User: The target is a cupin from Actinomycetes: MTDHPAVTQVDALAAELLAEAGTHHSRRASRTLVTGTSQRATLIALSEGAELAEHDSPPAATLFVVTGTVRLHTHDDGAILAAGQLTSVPSERHGLIALTDAAVLLTVALR

The starting design is a 76-residue minibinder: SNQDVVRILQKLLKIYSGDPEAVAVIKKLIKMAKESDDEPNVLAEKVMKRLEDLGEPMFITIADQLGVAYFKIADQ

Predicted complex (target, then binder):
Amino acid sequence: MTDHPAVTQVDALAAELLAEAGTHHSRRASRTLVTGTSQRATLIALSEGAELAEHDSPPAATLFVVTGTVRLHTHDDGAILAAGQLTSVPSERHGLIALTDAAVLLTVALR
Amino acid sequence: SNQDVVRILQKLLKIYSGDPEAVAVIKKLIKMAKESDDEPNVLAEKVMKRLEDLGEPMFITIADQLGVAYFKIADQ
């Protein structure tokens, strides 16, 4: 049981994080699953109606919906994503809102 | 240099100035960075680790912004 790389069951963790989000005043919770200086991966849980604030100058990223439904907004555009769907995150300012309880996996390139 | 980490954190402090929780956290990180003897890359990683350990998505966003700003410079 030693040096095994971390393997995450993201569906089970998503359920755990959604319960955690439900107890926080922000209605959000997260856990970074892959950390490094070149790339990062974070699981983010949002209770229904919770939002992530707009981003200025976001990094190159993808968003994958593990469970639930979210809306990803850009300047004059938006997309609804459901479980199993993946998108690149826009390079312009954007925001995210949970249309149901939702969990998303955000991957980020740092360089 | 660790002055690069401080400069990036000071910029982020201005961006998040409307959020008292973010301000409190970033100010602590600026103090830590100014007092650190760590190599600058190690300091940047420690700051990002502190932010991610808070478990709040806003601080993940701040960590990602710091990482992009710092590690692009480090590749130069």
């Amino acid at each position: 049981m030693t040096d095994h790389p971390a393997v995450t069951q993201v569906d089970a963790l998503a359920a755990e994080l959604l319960a955690e989000a439900g107890t926080h005043h922000s209605r959000r919770a997260s856990r970074t699953l892959v950390t490094g200086t070149s790339q990062r991966a974070t699981l983010i849980a949002l209770s229904e109606g919770a939002e992530l604030a707009e981003h200025d100058s976001p990094p190159a990223a993808t968003l994958f919906v593990v469970t639930g439904t979210v809306r990803l907004h850009t300047h004059d555009d938006g997309a609804i994503l459901a479980a199993g769907q993946l998108t690149s995150v826009p390079s312009e300012r954007h925001g995210l809102i949970a249309l149901t309880d939702a969990a998303v996996l955000l991957t980020v390139a740092l360089r | 240099s660790n002055q690069d980490v401080v400069r990036i954190l000071q910029k982020l402090l201005k961006i998040y100035s409307g959020d008292p929780e973010a301000v409190a956290v970033i100010k602590k990180l600026i103090k830590m960075a100014k007092e650190s003897d760590d190599e600058p890359n190690v300091l940047a990683e420690k700051v990002m680790k502190r932010l991610e350990d808070l478990g709040e998505p806003m601080f993940i966003t701040i960590a990602d912004q710091l990482g992009v700003a710092y590690f692009k410079i480090a590749d130069q």

Where does it sit?

Expert: Its third and fourth helices and their connecting loop lie against the target's strands and nearby loops. There the target mixes hydrophobic residues, such as Ile44, Leu52, Val108 and Leu110, with positively charged Arg28, Arg40 and Arg111. All structures and outcomes here are computed, and nothing is measured.

User: What do Pro57→Arg and Ile60→Leu do together in the binder's fourth helix?

Expert: By the model, this variant is far less likely to bind. Pro57 originally nestles among target Arg28, Ala29, Ser30, Ile44 and Leu52, while Ile60 rests on target Thr42. The variant has no reliable placement, and neither substitution can be blamed alone. The starting design stays.

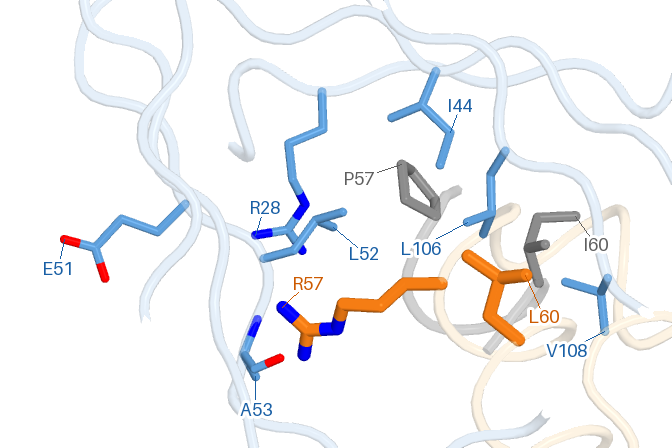
Pro57→Arg and Ile60→Leu overlaid on the earlier pose near target Arg28, Ile44 and Leu52, with old side chains gray, new ones orange and target residues blue. Each close-up shows one of several predicted models, with close polar atoms joined by dashes; the text follows the consensus of the predictions, so the two can differ.

User: And Ala63→Gln, further along that helix?

Expert: Predicted binding becomes less likely, so alanine stays. It only grazes target Arg40, and with glutamine the binder's position is uncertain. There may be little room for a longer side chain.

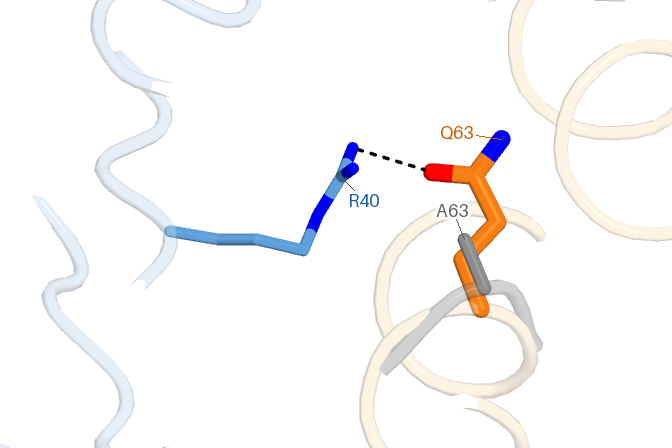
Ala63→Gln beside target Arg40.

User: What about Glu56→Asp in the binder's loop?

Expert: The model finds this far more likely to bind, making it the best design so far. Both acids hydrogen-bond to target Ser26 and form a salt bridge with target Arg28, but aspartate also packs against that arginine. Being one carbon shorter, it may hold the pairing more snugly.

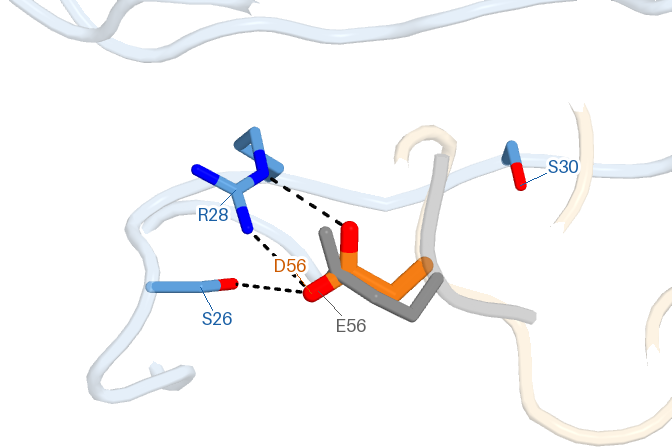
Glu56→Asp with target Ser26, Arg28 and Ser30.

User: On that background, how does binder Pro57→Gln fare?

Expert: It is far less likely to bind, by the model, and is dropped. Proline's close fit between target Arg28, Ile44 and Leu52 gives way to no dependable pose. Its compact, rigid ring probably both fills that hollow and shapes the start of the fourth helix.

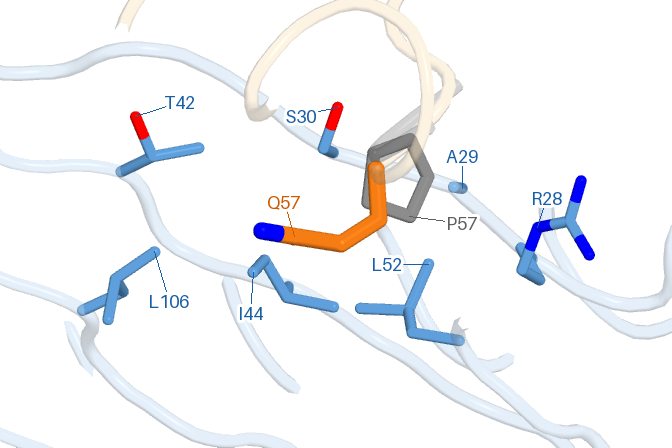
Pro57→Gln overlaid on the earlier pose, among target Arg28, Ser30, Ile44 and Leu52.

User: What happens with Phe71→Met, late in the binder's fourth helix?

Expert: Binding becomes much more likely in the prediction, and Met71 is carried forward. Phenylalanine contacts target Thr37 and Arg111, whereas methionine contacts Thr37 and Leu110. Binder Asp75 also stops packing against Arg111 but keeps their salt bridge. A flexible hydrophobic chain may reach the leucine more easily than a rigid ring.

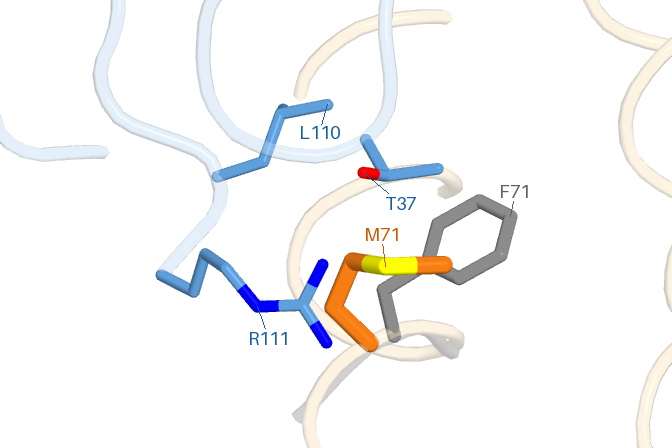
Phe71→Met with target Thr37, Leu110 and Arg111.

User: And Asp75→Phe, near the binder's end?

Expert: This variant is predicted to be far less likely to bind, so Asp75 stays. Phenylalanine cannot replace the salt bridge to target Arg111, and the model no longer places the binder reliably. That charge pair plausibly secures the helix end.

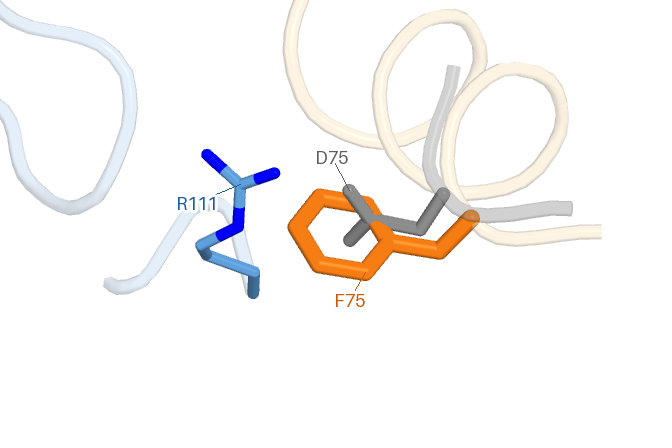
Asp75→Phe overlaid on the earlier pose beside target Arg111.

User: What about Ser1→Asp at the binder's tip, with Glu35→Lys in its second helix?

Expert: The modelled chance of binding is about the same, and the pair is not kept. Neither position makes lasting contact with the target, before or after.

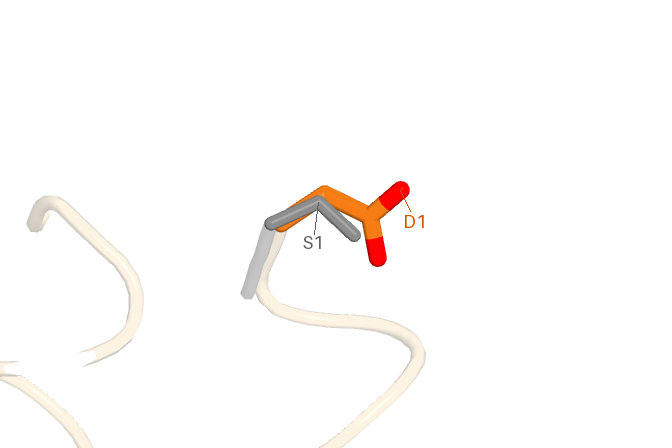
Ser1→Asp, with no target residue close enough to draw.

User: How do binder Ile60→Val and Ala63→Met do together?

Expert: They leave the design far less likely to bind, by the model, and are dropped. Ile60 lies against target Thr42 and Ala63 brushes target Arg40, but the variant yields no trustworthy contacts. Crowding at 63 would fit the earlier glutamine result, although valine's share is unknown.

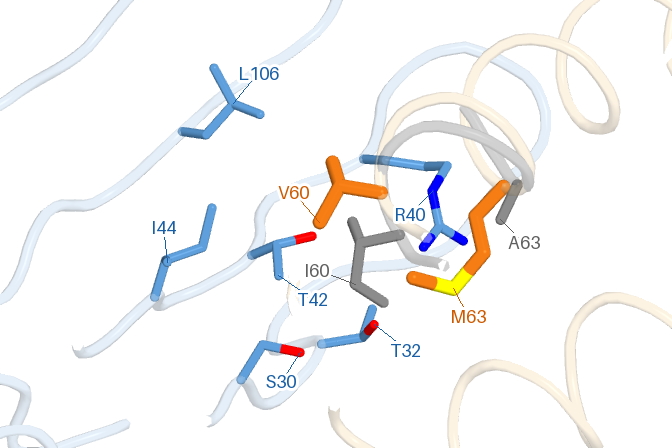
Ile60→Val and Ala63→Met near target Thr32, Arg40 and Thr42.

User: What does Gly55→His do in the binder's loop?

Expert: It lowers the predicted likelihood of binding, so glycine remains. The backbone hydrogen bond with target Ser30 survives, histidine adds packing on target Arg31, and binder Asp56 gains a backbone hydrogen bond to Ser30. These contacts do not explain the decline, though the loop may need glycine's backbone freedom.

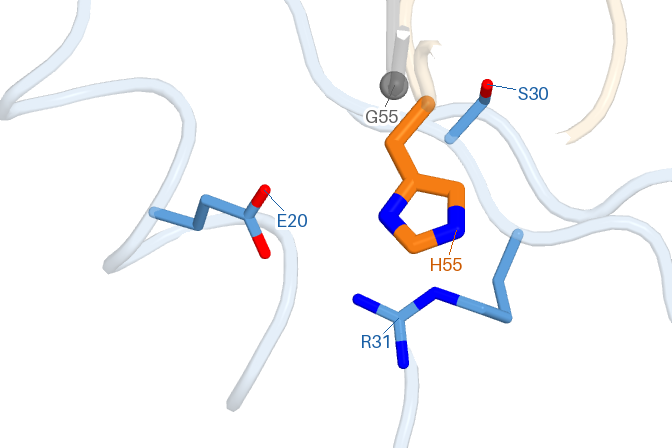
Gly55→His with target Glu20, Ser30 and Arg31.

User: And Glu52→Asp in the binder's third helix, with Ile60→Ala in its fourth?

Expert: The model rates this pair more likely to bind, and it becomes the best design so far. Asp52 keeps the salt bridge to target Arg40 without packing against it, and adds a hydrogen bond to its contact with target Thr32. Ala60 only skims target Thr42 and its neighbors, where isoleucine packed.

Elsewhere, binder Tyr16 gains a hydrogen bond to target His55, while binder Gln65 loses one to the backbone of target Asp56. Smaller side chains may let the helices settle better, but neither substitution can take sole credit.

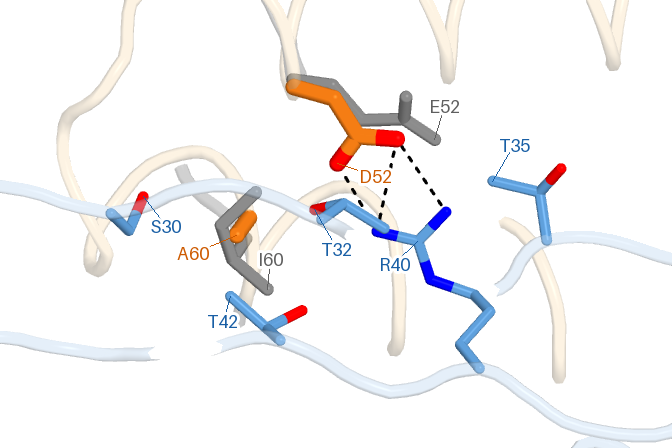
Glu52→Asp and Ile60→Ala with target Thr32, Arg40 and Thr42.

User: What about Asp64→Gln, midway along the binder's fourth helix?

Expert: Binding is less likely in the model, so Asp64 stays. Glutamine still touches target Val108 but gives up the salt bridge to target Arg40, which is probably the cost. Binder Tyr16 also loses its hydrogen bond to target His55.

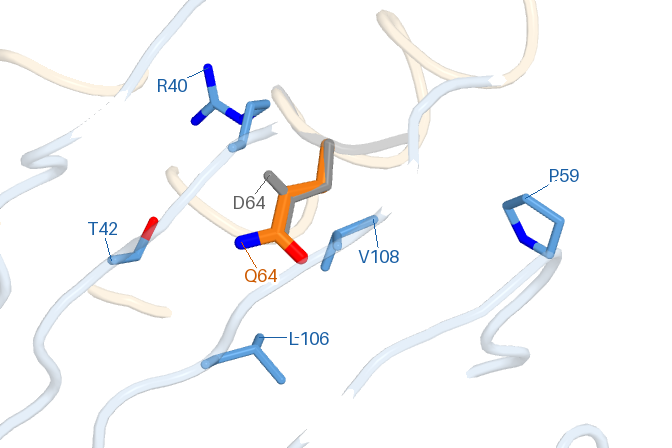
Asp64→Gln near target Arg40 and Val108.

User: How does binder Val68→Ile compare, one turn along?

Expert: It is about equally likely to bind, by the model, and valine is retained. Both side chains rest on target Pro59 and Leu110, so the extra carbon finds no new partner.

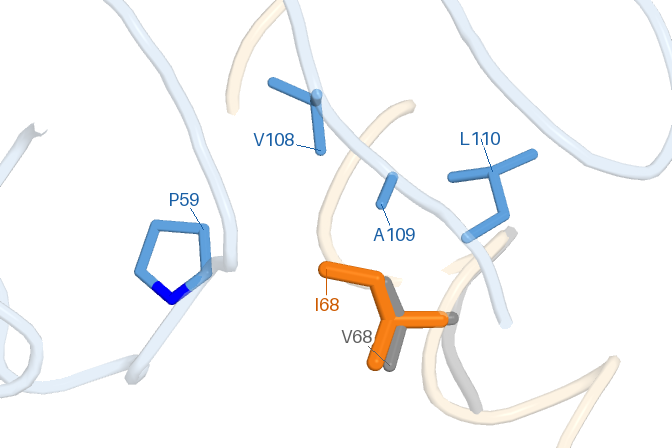
Val68→Ile with target Pro59, Val108 and Leu110.

User: And binder Asp64→Asn?

Expert: The prediction is essentially unchanged, and aspartate stays. Asparagine keeps the contact with target Val108 and replaces the salt bridge to target Arg40 with a hydrogen bond. A polar link to that arginine may therefore matter more than charge itself. Binder Tyr16 loses its hydrogen bond here too, suggesting that bond is dispensable.

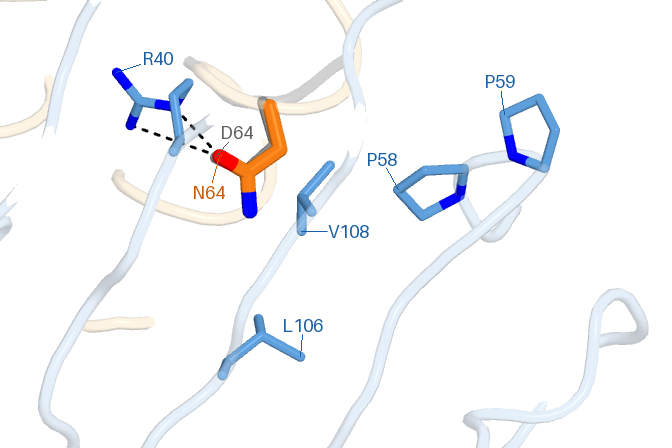
Asp64→Asn near target Arg40, Pro59 and Val108.

User: What does binder Pro57→Ser do?

Expert: The model makes it less likely to bind, so proline is kept. Serine still touches target Ile44 and Leu52 and makes a backbone hydrogen bond to Ser30, but the ring's packing along target Arg28, Ala29 and Ser30 disappears, as does binder Tyr16's hydrogen bond. The new bond apparently cannot replace the ring's fit.

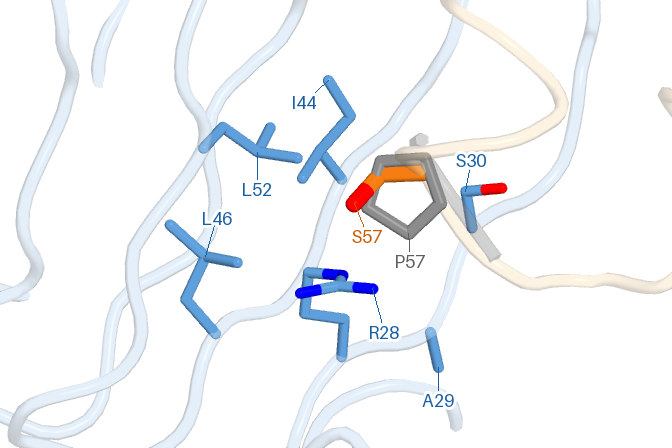
Pro57→Ser among target Arg28, Ser30, Ile44 and Leu52.

User: How about Thr61→Ile with Met71→Tyr, both in the binder's fourth helix?

Expert: Predicted binding is about as likely as before, and neither is adopted. Ile61 packs against target Leu52 and His55, where threonine only brushed His55. Tyr71 keeps methionine's partners and adds target Arg111. Binder Gln65 regains its bond to the target backbone and binder Val68 reaches target Pro58, but binder Tyr16 leaves His55. Gains and losses may cancel.

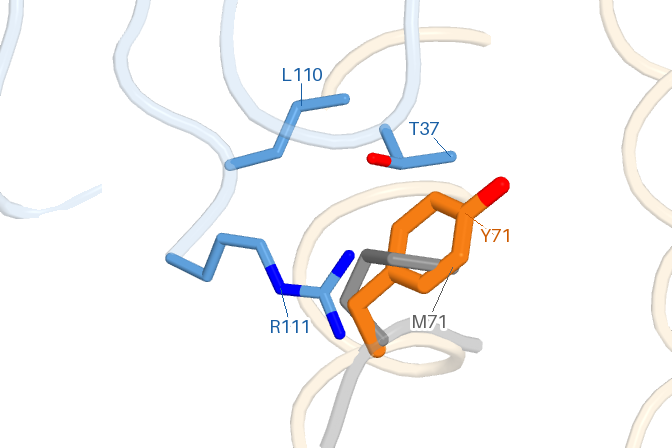
Met71→Tyr with target Thr37, Leu110 and Arg111.

User: What happens with binder Asp64→Leu?

Expert: By the model, binding becomes far less likely, and the variant is dropped. Leucine retains the contact with target Val108 but offers target Arg40 no polar partner, probably a poor trade beside a charged group. Binder Val68 also loses target Leu110, and binder Tyr16 loses its hydrogen bond.

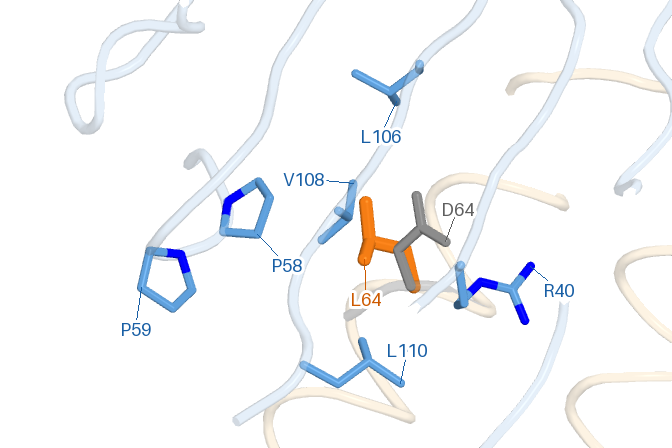
Asp64→Leu near target Arg40, Val108 and Leu110.

User: And binder Asp64→Phe?

Expert: This is predicted to be less likely to bind, so Asp64 remains. The ring lies against target Pro58, Leu106 and Val108, but the salt bridge is gone. Binder Met48 also loses target Arg40, and binder Tyr16 loses target His55. Broader hydrophobic contact may partly offset the missing polar link.

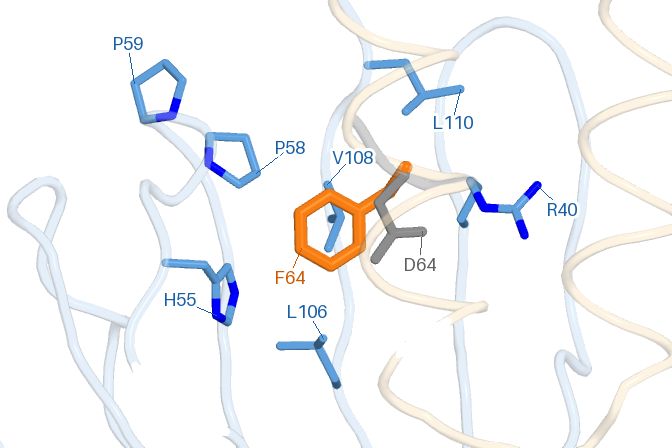
Asp64→Phe among target Arg40, Pro58, Leu106 and Val108.

User: What about Glu21→Ile in the binder's second helix?

Expert: The modelled likelihood of binding hardly moves, and glutamate stays. It only grazes target His25, and isoleucine has no consistent partner. Binder Asp56 and Ala60 gain hydrogen bonds to target Ser26 and Arg40 respectively, while binder Tyr16 loses its own, with no evident net effect.

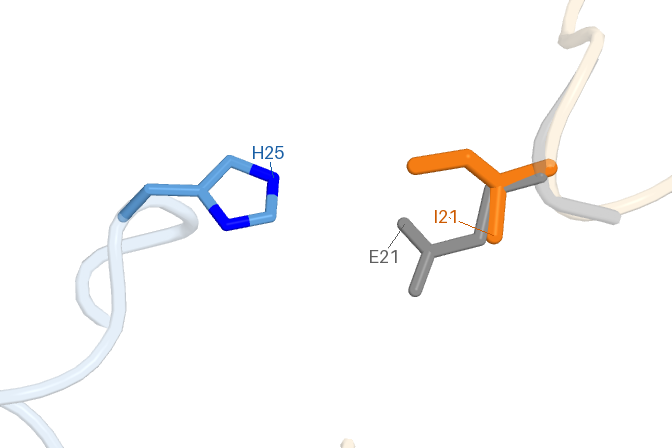
Glu21→Ile near target His25.

User: Which design comes out best overall?

Expert: The one carrying Glu52→Asp, Glu56→Asp, Ile60→Ala and Phe71→Met. It has a confidently predicted interface and is far more likely to bind than the start, by the model.

Its sequence is: SNQDVVRILQKLLKIYSGDPEAVAVIKKLIKMAKESDDEPNVLAEKVMKRLDDLGDPMFATIADQLGVAYMKIADQ

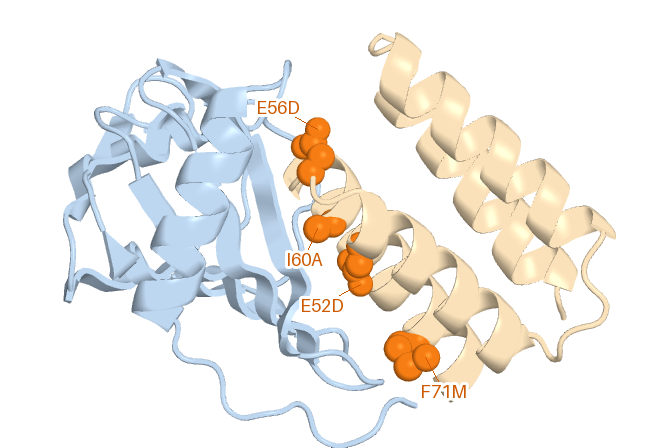
The whole final complex, with the target pale blue, the binder pale orange and side chains that differ from the start as orange spheres.

User: What does this target want from a binder?

Expert: The predictions favor short acidic side chains facing the target's arginines: binder Asp56 at Arg28, Asp52 and Asp64 at Arg40, and Asp75 at Arg111. Asparagine serves about equally at 64.

They also favor binder Gly55, whose backbone pairs with target Ser30, and Pro57 in the hollow by target Ile44 and Leu52. Around target Leu110, they favor valine or isoleucine at binder position 68 and methionine over phenylalanine at 71. Alanine suits binder positions 60 and 63, although Ala60 is supported only together with Asp52.

The predictions argue against replacing Gly55 or Pro57, lengthening residue 63, or leaving an arginine without its polar partner at 64 or 75, even in exchange for more hydrophobic contact.